Student: The target is a bacterial lyase, with this sequence: MATSPDGSLWVTLYGKGALLRVDPAAMKVVKEYALPAGRGGGPYAVTVDAAGIVWANEIATDTVVRLDPQTEQIRVFPLPSTGVGIRKLIVDAEGRLWYMGSHNGRLGVIE

The starting minibinder is: MIYMFDFTVFTKGGKTIITLDANAKLSPPPPKTKAIRKRARELAEEGRQHLKDEYGQDAEVIITN

Co-folded model of the target and the binder:
């Protein structure tokens, strides 16, 4: 899970193929976003960058999802290789996303 | 604009190796091939620092066949 600058909590639902937006102070699910790979898509890692954009992967399709919480726009980007198995997304000080492919042994970067 | 690169990483003799074998996905359309190779090398070197910062691993960037 990951926290936005506005305090929202973001949780991936692996089996359901969704991202949850949670208000932790109210203990309330604010919204559930169905991700493009659908049920069984396997969203696993989630992070939020400094601009508040939410990033998650989908294991089944070797993709990264970009969700803008202000517009609720979802964009999907195929990764440069297949069989990746991302389990962690890390934002660096320059705003780049880093990941390790647990299934293919590749180090990835998205900028 | 989204630019994505990845590199093979493996361990040999207790040392972590990042290879300059980048796959790339670039949007909008990619720059010339020379510019892509230059950026891939720059990012592989940033990857060395990333592995040290996040995983405590010293790594080398090498060119492999």
């Amino acid at each position: 899970m990951a926290t936005s600058p506005d305090g929202s909590l973001w949780v991936t639902l692996y089996g359901k193929g969704a991202l949850l937006r949670v208000d932790p102070a109210a203990m309330k699910v604010v919204k559930e976003y169905a991700l493009p790979a659908g049920r069984g898509g396997g969203p696993y890692a989630v992070t939020v960058d400094a601009a508040g954009i939410v990033w998650a992967n989908e294991i089944a399709t070797d993709t990264v999802v970009r969700l803008d919480p202000q517009t609720e726009q979802i964009r999907v980007f195929p990764l440069p290789s297949t069989g990746v198995g991302i389990r962690k997304l890390i934002v660096d000080a320059e705003g780049r996303l880093w990941y390790m492919g647990s299934h293919n042994g590749r180090l990835g970067v998205i900028e | 604009m989204i630019y994505m690169f990845d590199f093979t990483v493996f361990t040999k003799g207790g040392k972590t190796i990042i290879t300059l074998d980048a796959n790339a996905k670039l949007s909008p359309p990619p720059p010339k091939t020379k510019a892509i190779r230059k950026r891939a090398r720059e990012l592989a070197e940033e990857g060395r620092q990333h592995l040290k910062d996040e995983y405590g691993q010293d790594a080398e960037v090498i060119i492999t066949n």

Tutor: All structures and binding effects here are computed predictions; none is a laboratory measurement.

Student: What does Y3W do to the binder in the first trial?

Tutor: The predicted effect is strongly negative. Binder Tyr3 makes a backbone hydrogen bond with target Glu111, while the variant has no reliable placement. Tryptophan has the same backbone, so that bond doesn't explain the result.

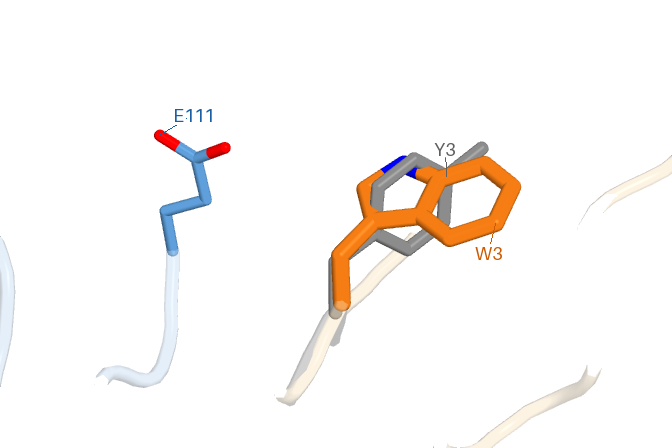
Y3W near target Glu111, with the old side chain gray, the new one orange and target residues blue. Dashes in these pictures mark polar contacts in a single prediction; a bond that most other predictions lack is treated as absent in the text.

Student: What about D6K, R39I and E46S together?

Tutor: They underperform badly in silico, leaving the binding mode uncertain. The original residues form salt bridges with target Arg106, Glu111 and Arg96, respectively. Losing these may matter, but no swap can be singled out.

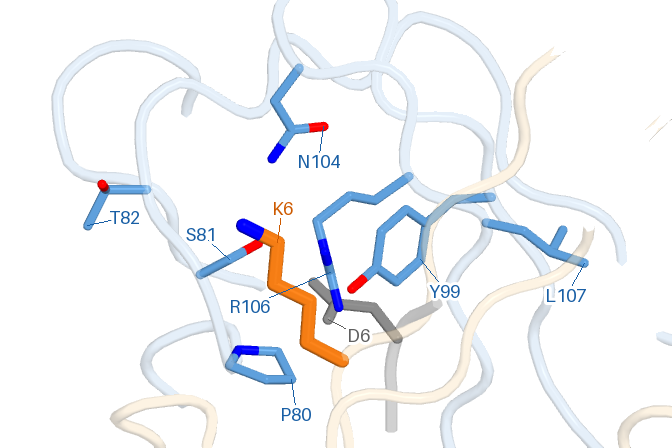
D6K, overlaid on the earlier pose, near target Ser81 and Arg106.

Student: And G47A?

Tutor: The modelled interaction gets weaker. Binder Gly47, in the helix, only grazes target Trp98 and Leu107, whereas alanine rests against both. The added methyl may crowd a close approach.

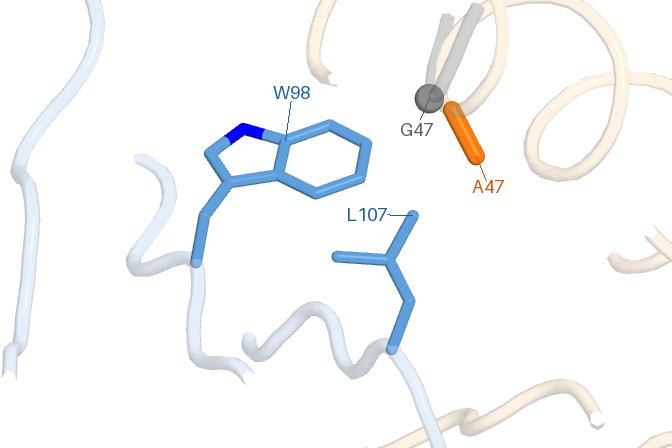
G47A beside target Trp98 and Leu107.

Student: How do F7P, I18V and E54M fare?

Tutor: The score is essentially unchanged, so the starting design remains the incumbent. Proline lacks an amide hydrogen, and binder position 7 trades its backbone bond with target Leu107 for contact with Gly105 and Arg106. Binder Val18 makes no lasting contact, and Met54 meets target Met100 instead of Ile90. The pose shifts, with gains and losses perhaps cancelling.

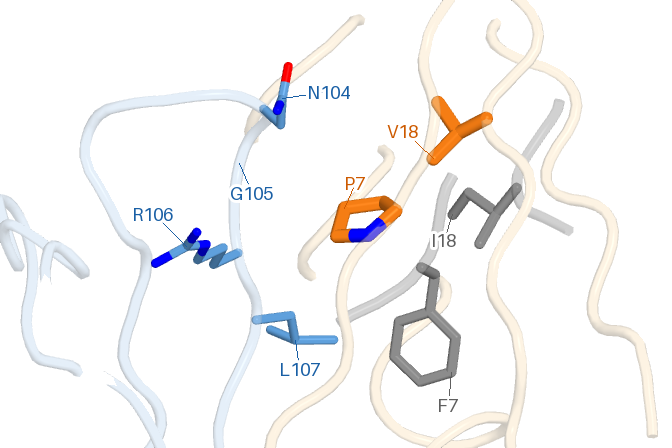
F7P and I18V in the new pose, near target Gly105, Arg106 and Leu107.

Student: Next, T8F, R39H and E54S?

Tutor: That variant is inferior by the score. Binder Phe8 touches target Arg106 without threonine's hydrogen bond, His39 replaces the salt bridge to target Glu111 with a hydrogen bond, and Ser54 loses target Ile90. Binder Asp21 also releases Arg106, so lost polar pairing may contribute.

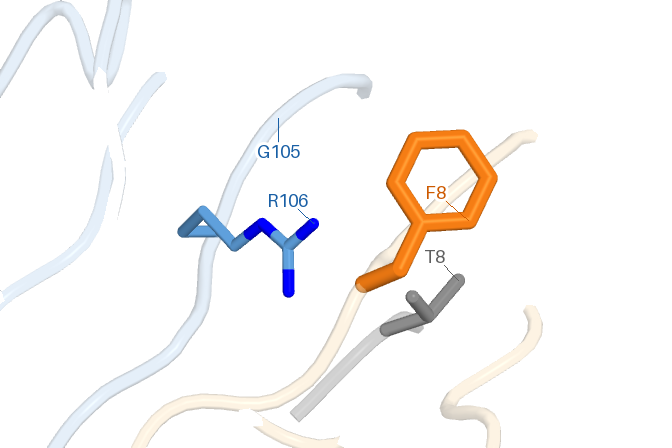
T8F beside target Gly105 and Arg106.

Student: What happens with I2R, Y3I and E46R?

Tutor: The modelled interaction gets much weaker. Binder Ile3 keeps the backbone bond, but Arg2 sits near target Arg66, and Arg46 faces target Arg96, formerly its position's salt-bridge partner. Repulsion is a plausible cause.

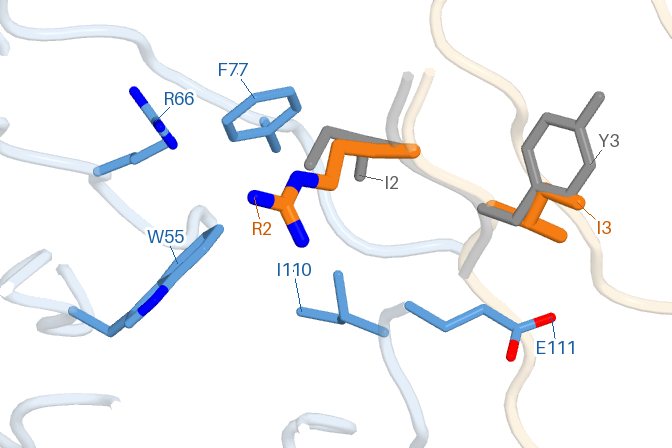
I2R and Y3I near target Trp55, Arg66, Phe77 and Glu111.

Student: And F5M, T8E and E54Y?

Tutor: The predicted effect is negative. Binder position 5 switches its backbone pairing from target Val109 to Leu107, and Glu8 loses threonine's bond to target Arg106. Binder Tyr54 reaches target Lys88 and Met100, which apparently doesn't compensate.

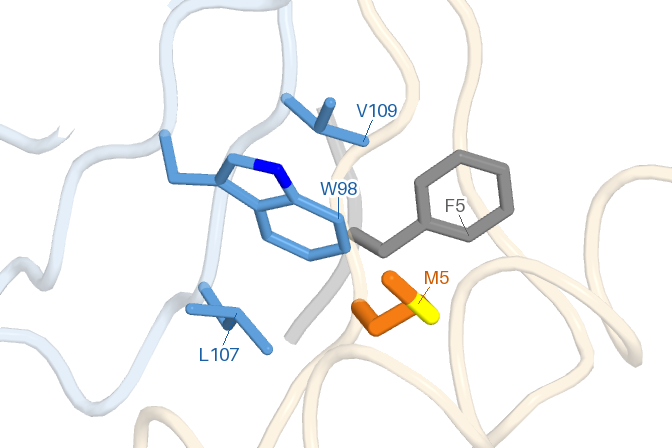
F5M in the new pose, near target Trp98, Leu107 and Val109.

Student: What does D6N do alone?

Tutor: It outperforms by a wide margin in silico and becomes the incumbent. Binder Asp6 has a salt bridge to target Arg106 and a hydrogen bond to Ser81; neutral asparagine only brushes Gly105 and Arg106. The binder's first strand slides, with Met1 replacing Tyr3 as backbone partner of target Glu111. Removing the charge may free it to settle better, though the fourth trial shows a similar shift without benefit.

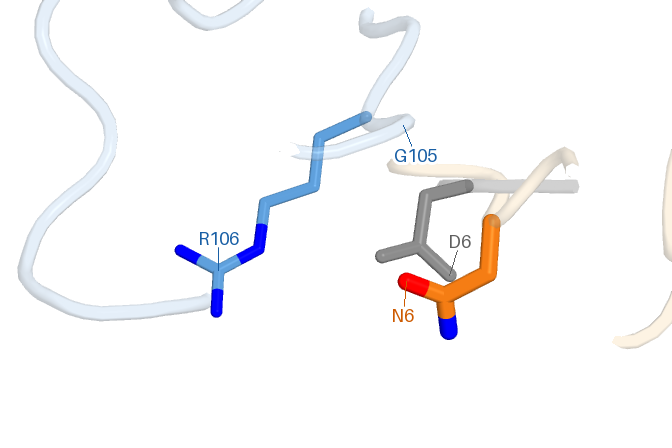
D6N in the new pose, beside target Gly105 and Arg106.

Student: How does E46W fare on that design?

Tutor: It is far inferior by the score, with no dependable pose. Binder Glu46 pairs with target Arg96 and lies against Trp98. Tryptophan removes the charge and adds bulk, suggesting that the glutamate is valuable despite the nearby target acids Asp92 and Glu94.

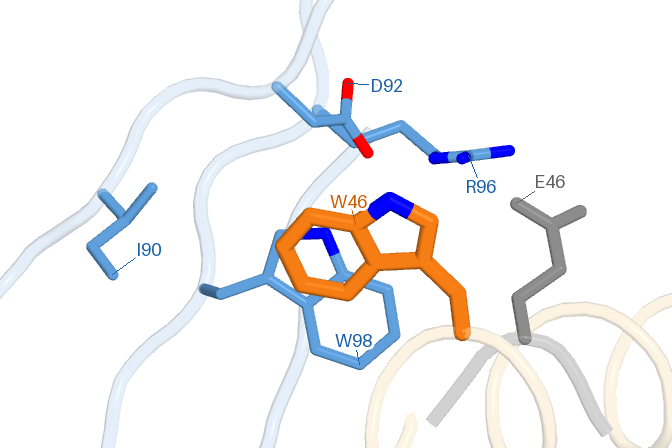
E46W near target Asp92, Arg96 and Trp98.

Student: What about Y3W, M4E and T64I?

Tutor: The modelled interaction gets stronger, and all three carry forward. Binder Trp3 keeps tyrosine's backbone pairing with target Val109 and hydrogen-bonds to Glu111; its surroundings have changed since the first trial. Binder Glu4 retains methionine's contacts with target Pro80 and Arg106 while adding hydrogen bonds to Ser81 and Tyr99, so a carboxylate seems to suit this polar spot. Binder position 64 stays out of steady contact. No swap's contribution is isolated.

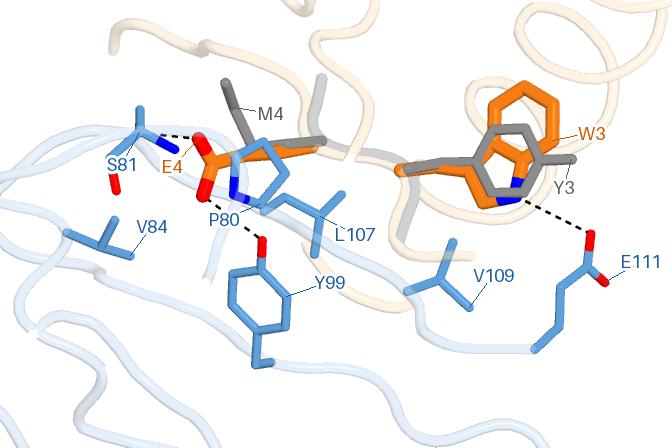
M4E and Y3W near target Ser81, Tyr99, Val109 and Glu111.

Student: And L43I?

Tutor: The predicted effect is sharply negative. Binder Leu43 rests on target Val109, whereas isoleucine meets Trp98 and Leu107, and binder Leu51 loses target Met100. Branching closer to the backbone may change how the helix sits.

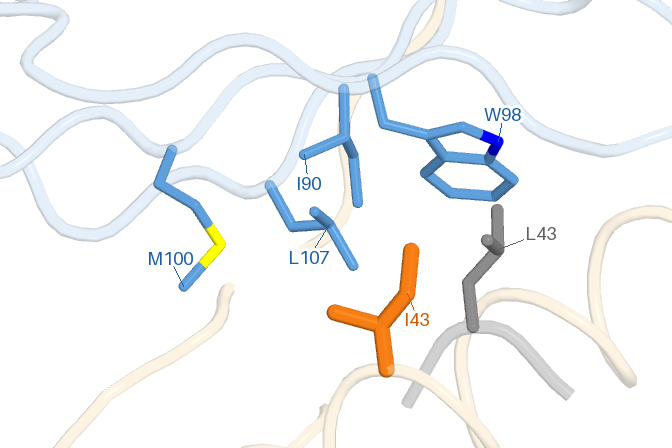
L43I in the new pose, near target Trp98 and Leu107.

Student: What comes of W3Y, E4M and N6D?

Tutor: They underperform heavily in silico. This restores the starting sequence apart from Ile64, and the strand slides back. Binder Tyr3 pairs with target Glu111, Met4 lies by target Phe77 and Leu79, and Asp6 regains target Arg106. Ile64 alone therefore seems unable to sustain the gains.

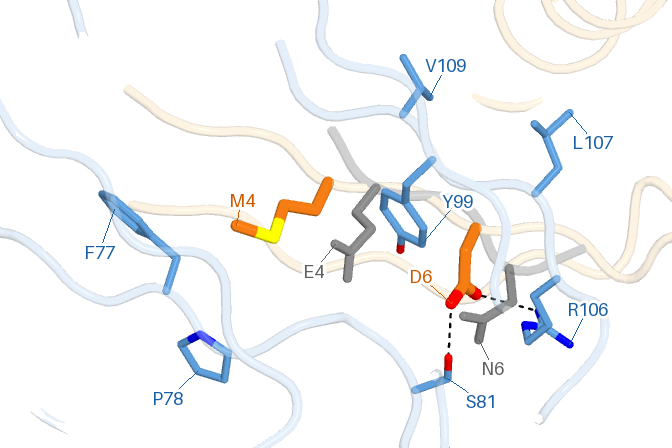
E4M and N6D in the new pose, near target Phe77, Ser81 and Arg106.

Student: How about M1L, W3F and L51F?

Tutor: The modelled interaction weakens greatly. Binder positions 1 and 3 keep their backbone bonds, but phenylalanine lacks the ring NH of Trp3, and the hydrogen bond to target Glu111 goes. Binder Phe51 loses leucine's contacts with target Met100 and Leu107. Either loss could matter.

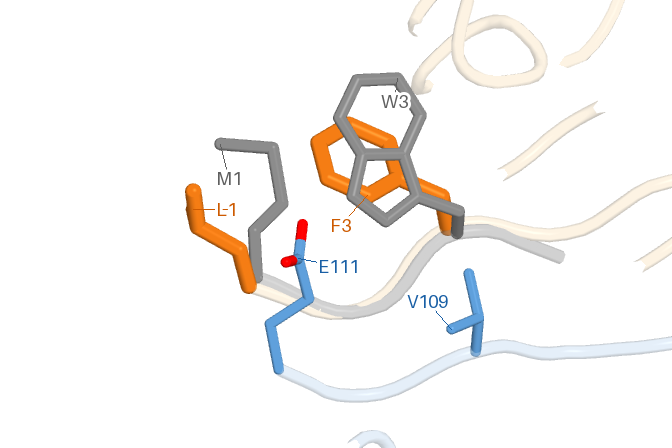
W3F and M1L beside target Val109 and Glu111.

Student: And E4R, L51E and E54K?

Tutor: These are much inferior by the score, and no trustworthy complex emerges. Binder Glu4 sits near target Arg106 and Glu54 pairs with target Lys88, so both charge reversals could repel. L51E also puts a charge where leucine meets nonpolar target Met100 and Leu107.

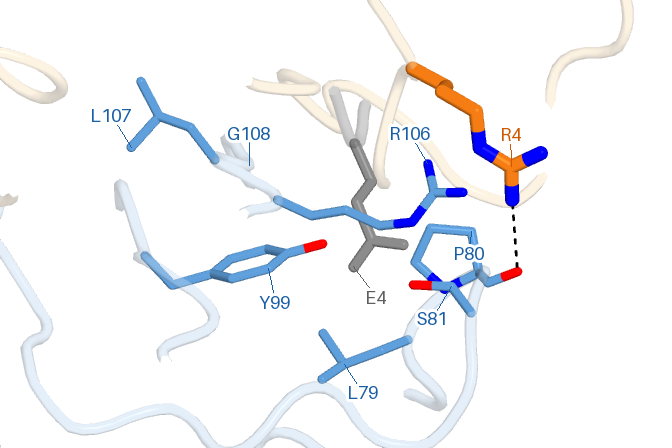
E4R near target Ser81, Tyr99 and Arg106.

Student: What does Y55K do?

Tutor: Its predicted effect is large and negative. Binder Tyr55 hydrogen-bonds to the backbone of target Ser102, while lysine finds no steady partner. The pose shifts and other hydrogen bonds break, suggesting that tyrosine anchors this end of the helix.

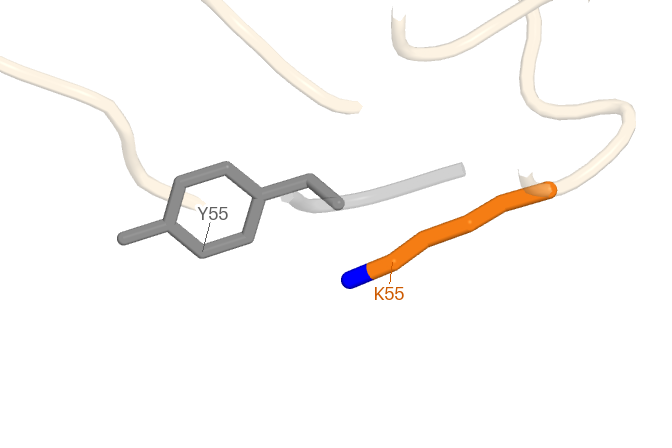
Y55K in the new pose, with no target residue close enough to draw.

Student: What about L26M, R39F and G47E?

Tutor: The variant underperforms severely in silico and cannot be placed with confidence. Binder Leu26 only skims target Pro80, but R39F removes the salt bridge to target Glu111, and G47E puts bulk and charge where even alanine is unfavorable. The blame can't be divided.

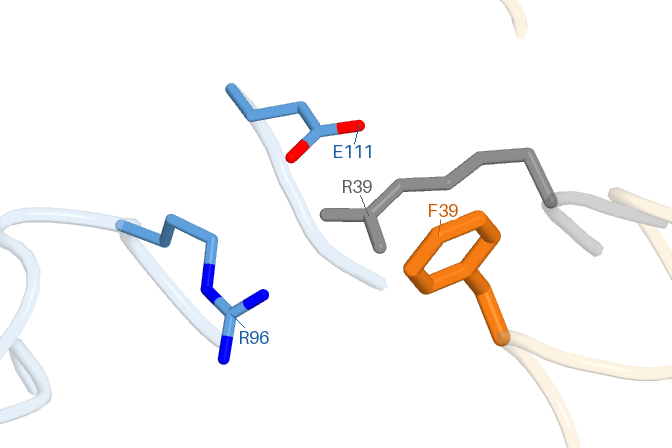
R39F, overlaid on the earlier pose, near target Arg96 and Glu111.

Student: And E4A, F7M and S27P?

Tutor: The modelled interaction becomes far weaker, and the pose shifts. Binder Ala4 cannot make glutamate's side-chain hydrogen bonds. Binder Met7 only brushes the target around Gly105, where phenylalanine fits closely, and Pro27 loses serine's bond to the backbone of target Pro78. Each loss may contribute.

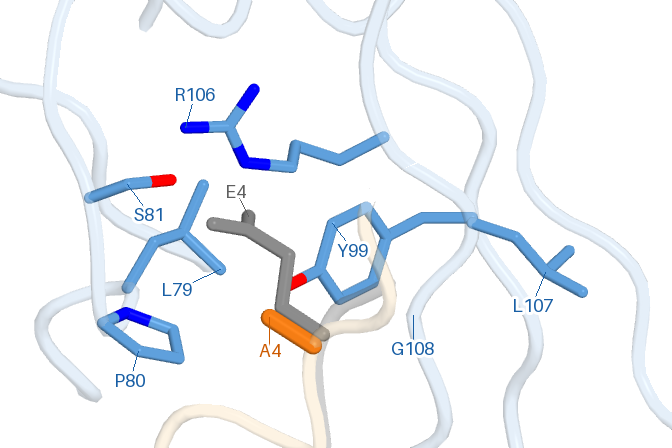
E4A near target Pro80, Ser81, Tyr99 and Arg106.

Student: Which design is best overall?

Tutor: The incumbent from the tenth trial, carrying Y3W, M4E, D6N and T64I. It is far superior to the start by the score, with a confidently predicted interface. Its sequence is: MIWEFNFTVFTKGGKTIITLDANAKLSPPPPKTKAIRKRARELAEEGRQHLKDEYGQDAEVIIIN

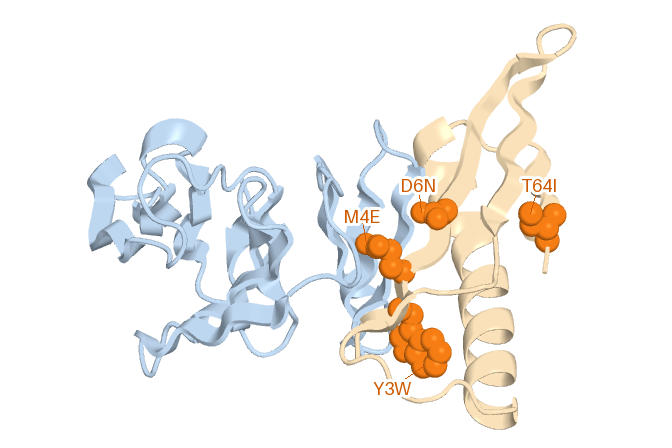
The final complex, with the target pale blue, the binder pale orange and side chains that differ from the start as orange spheres.

Student: So what does this target want from a binder?

Tutor: The predictions favor a strand whose positions 1, 3, 5 and 7 pair through the backbone with target Glu111, Val109, Leu107 and Gly105. Neutral asparagine at binder position 6 has the clearest support. With it, they favor Trp3 and Glu4 together, the acid bonding to target Ser81 and Tyr99, while aromatic Phe7 covers target Met100 and Leu107.

On the binder's helix, they favor leucine at 43, glycine at 47, glutamate at 46 facing target Arg96, and tyrosine at 55 reaching target Ser102. Binder Arg39 and Glu54 supply complementary charges and Leu51 a nonpolar contact, though these are changed only in combinations.

The predictions argue against aspartate at binder position 6, isoleucine at 43, added bulk at 47, and positive charges facing the target's arginines. An extra contact, even a salt bridge, can accompany a poorer predicted fit.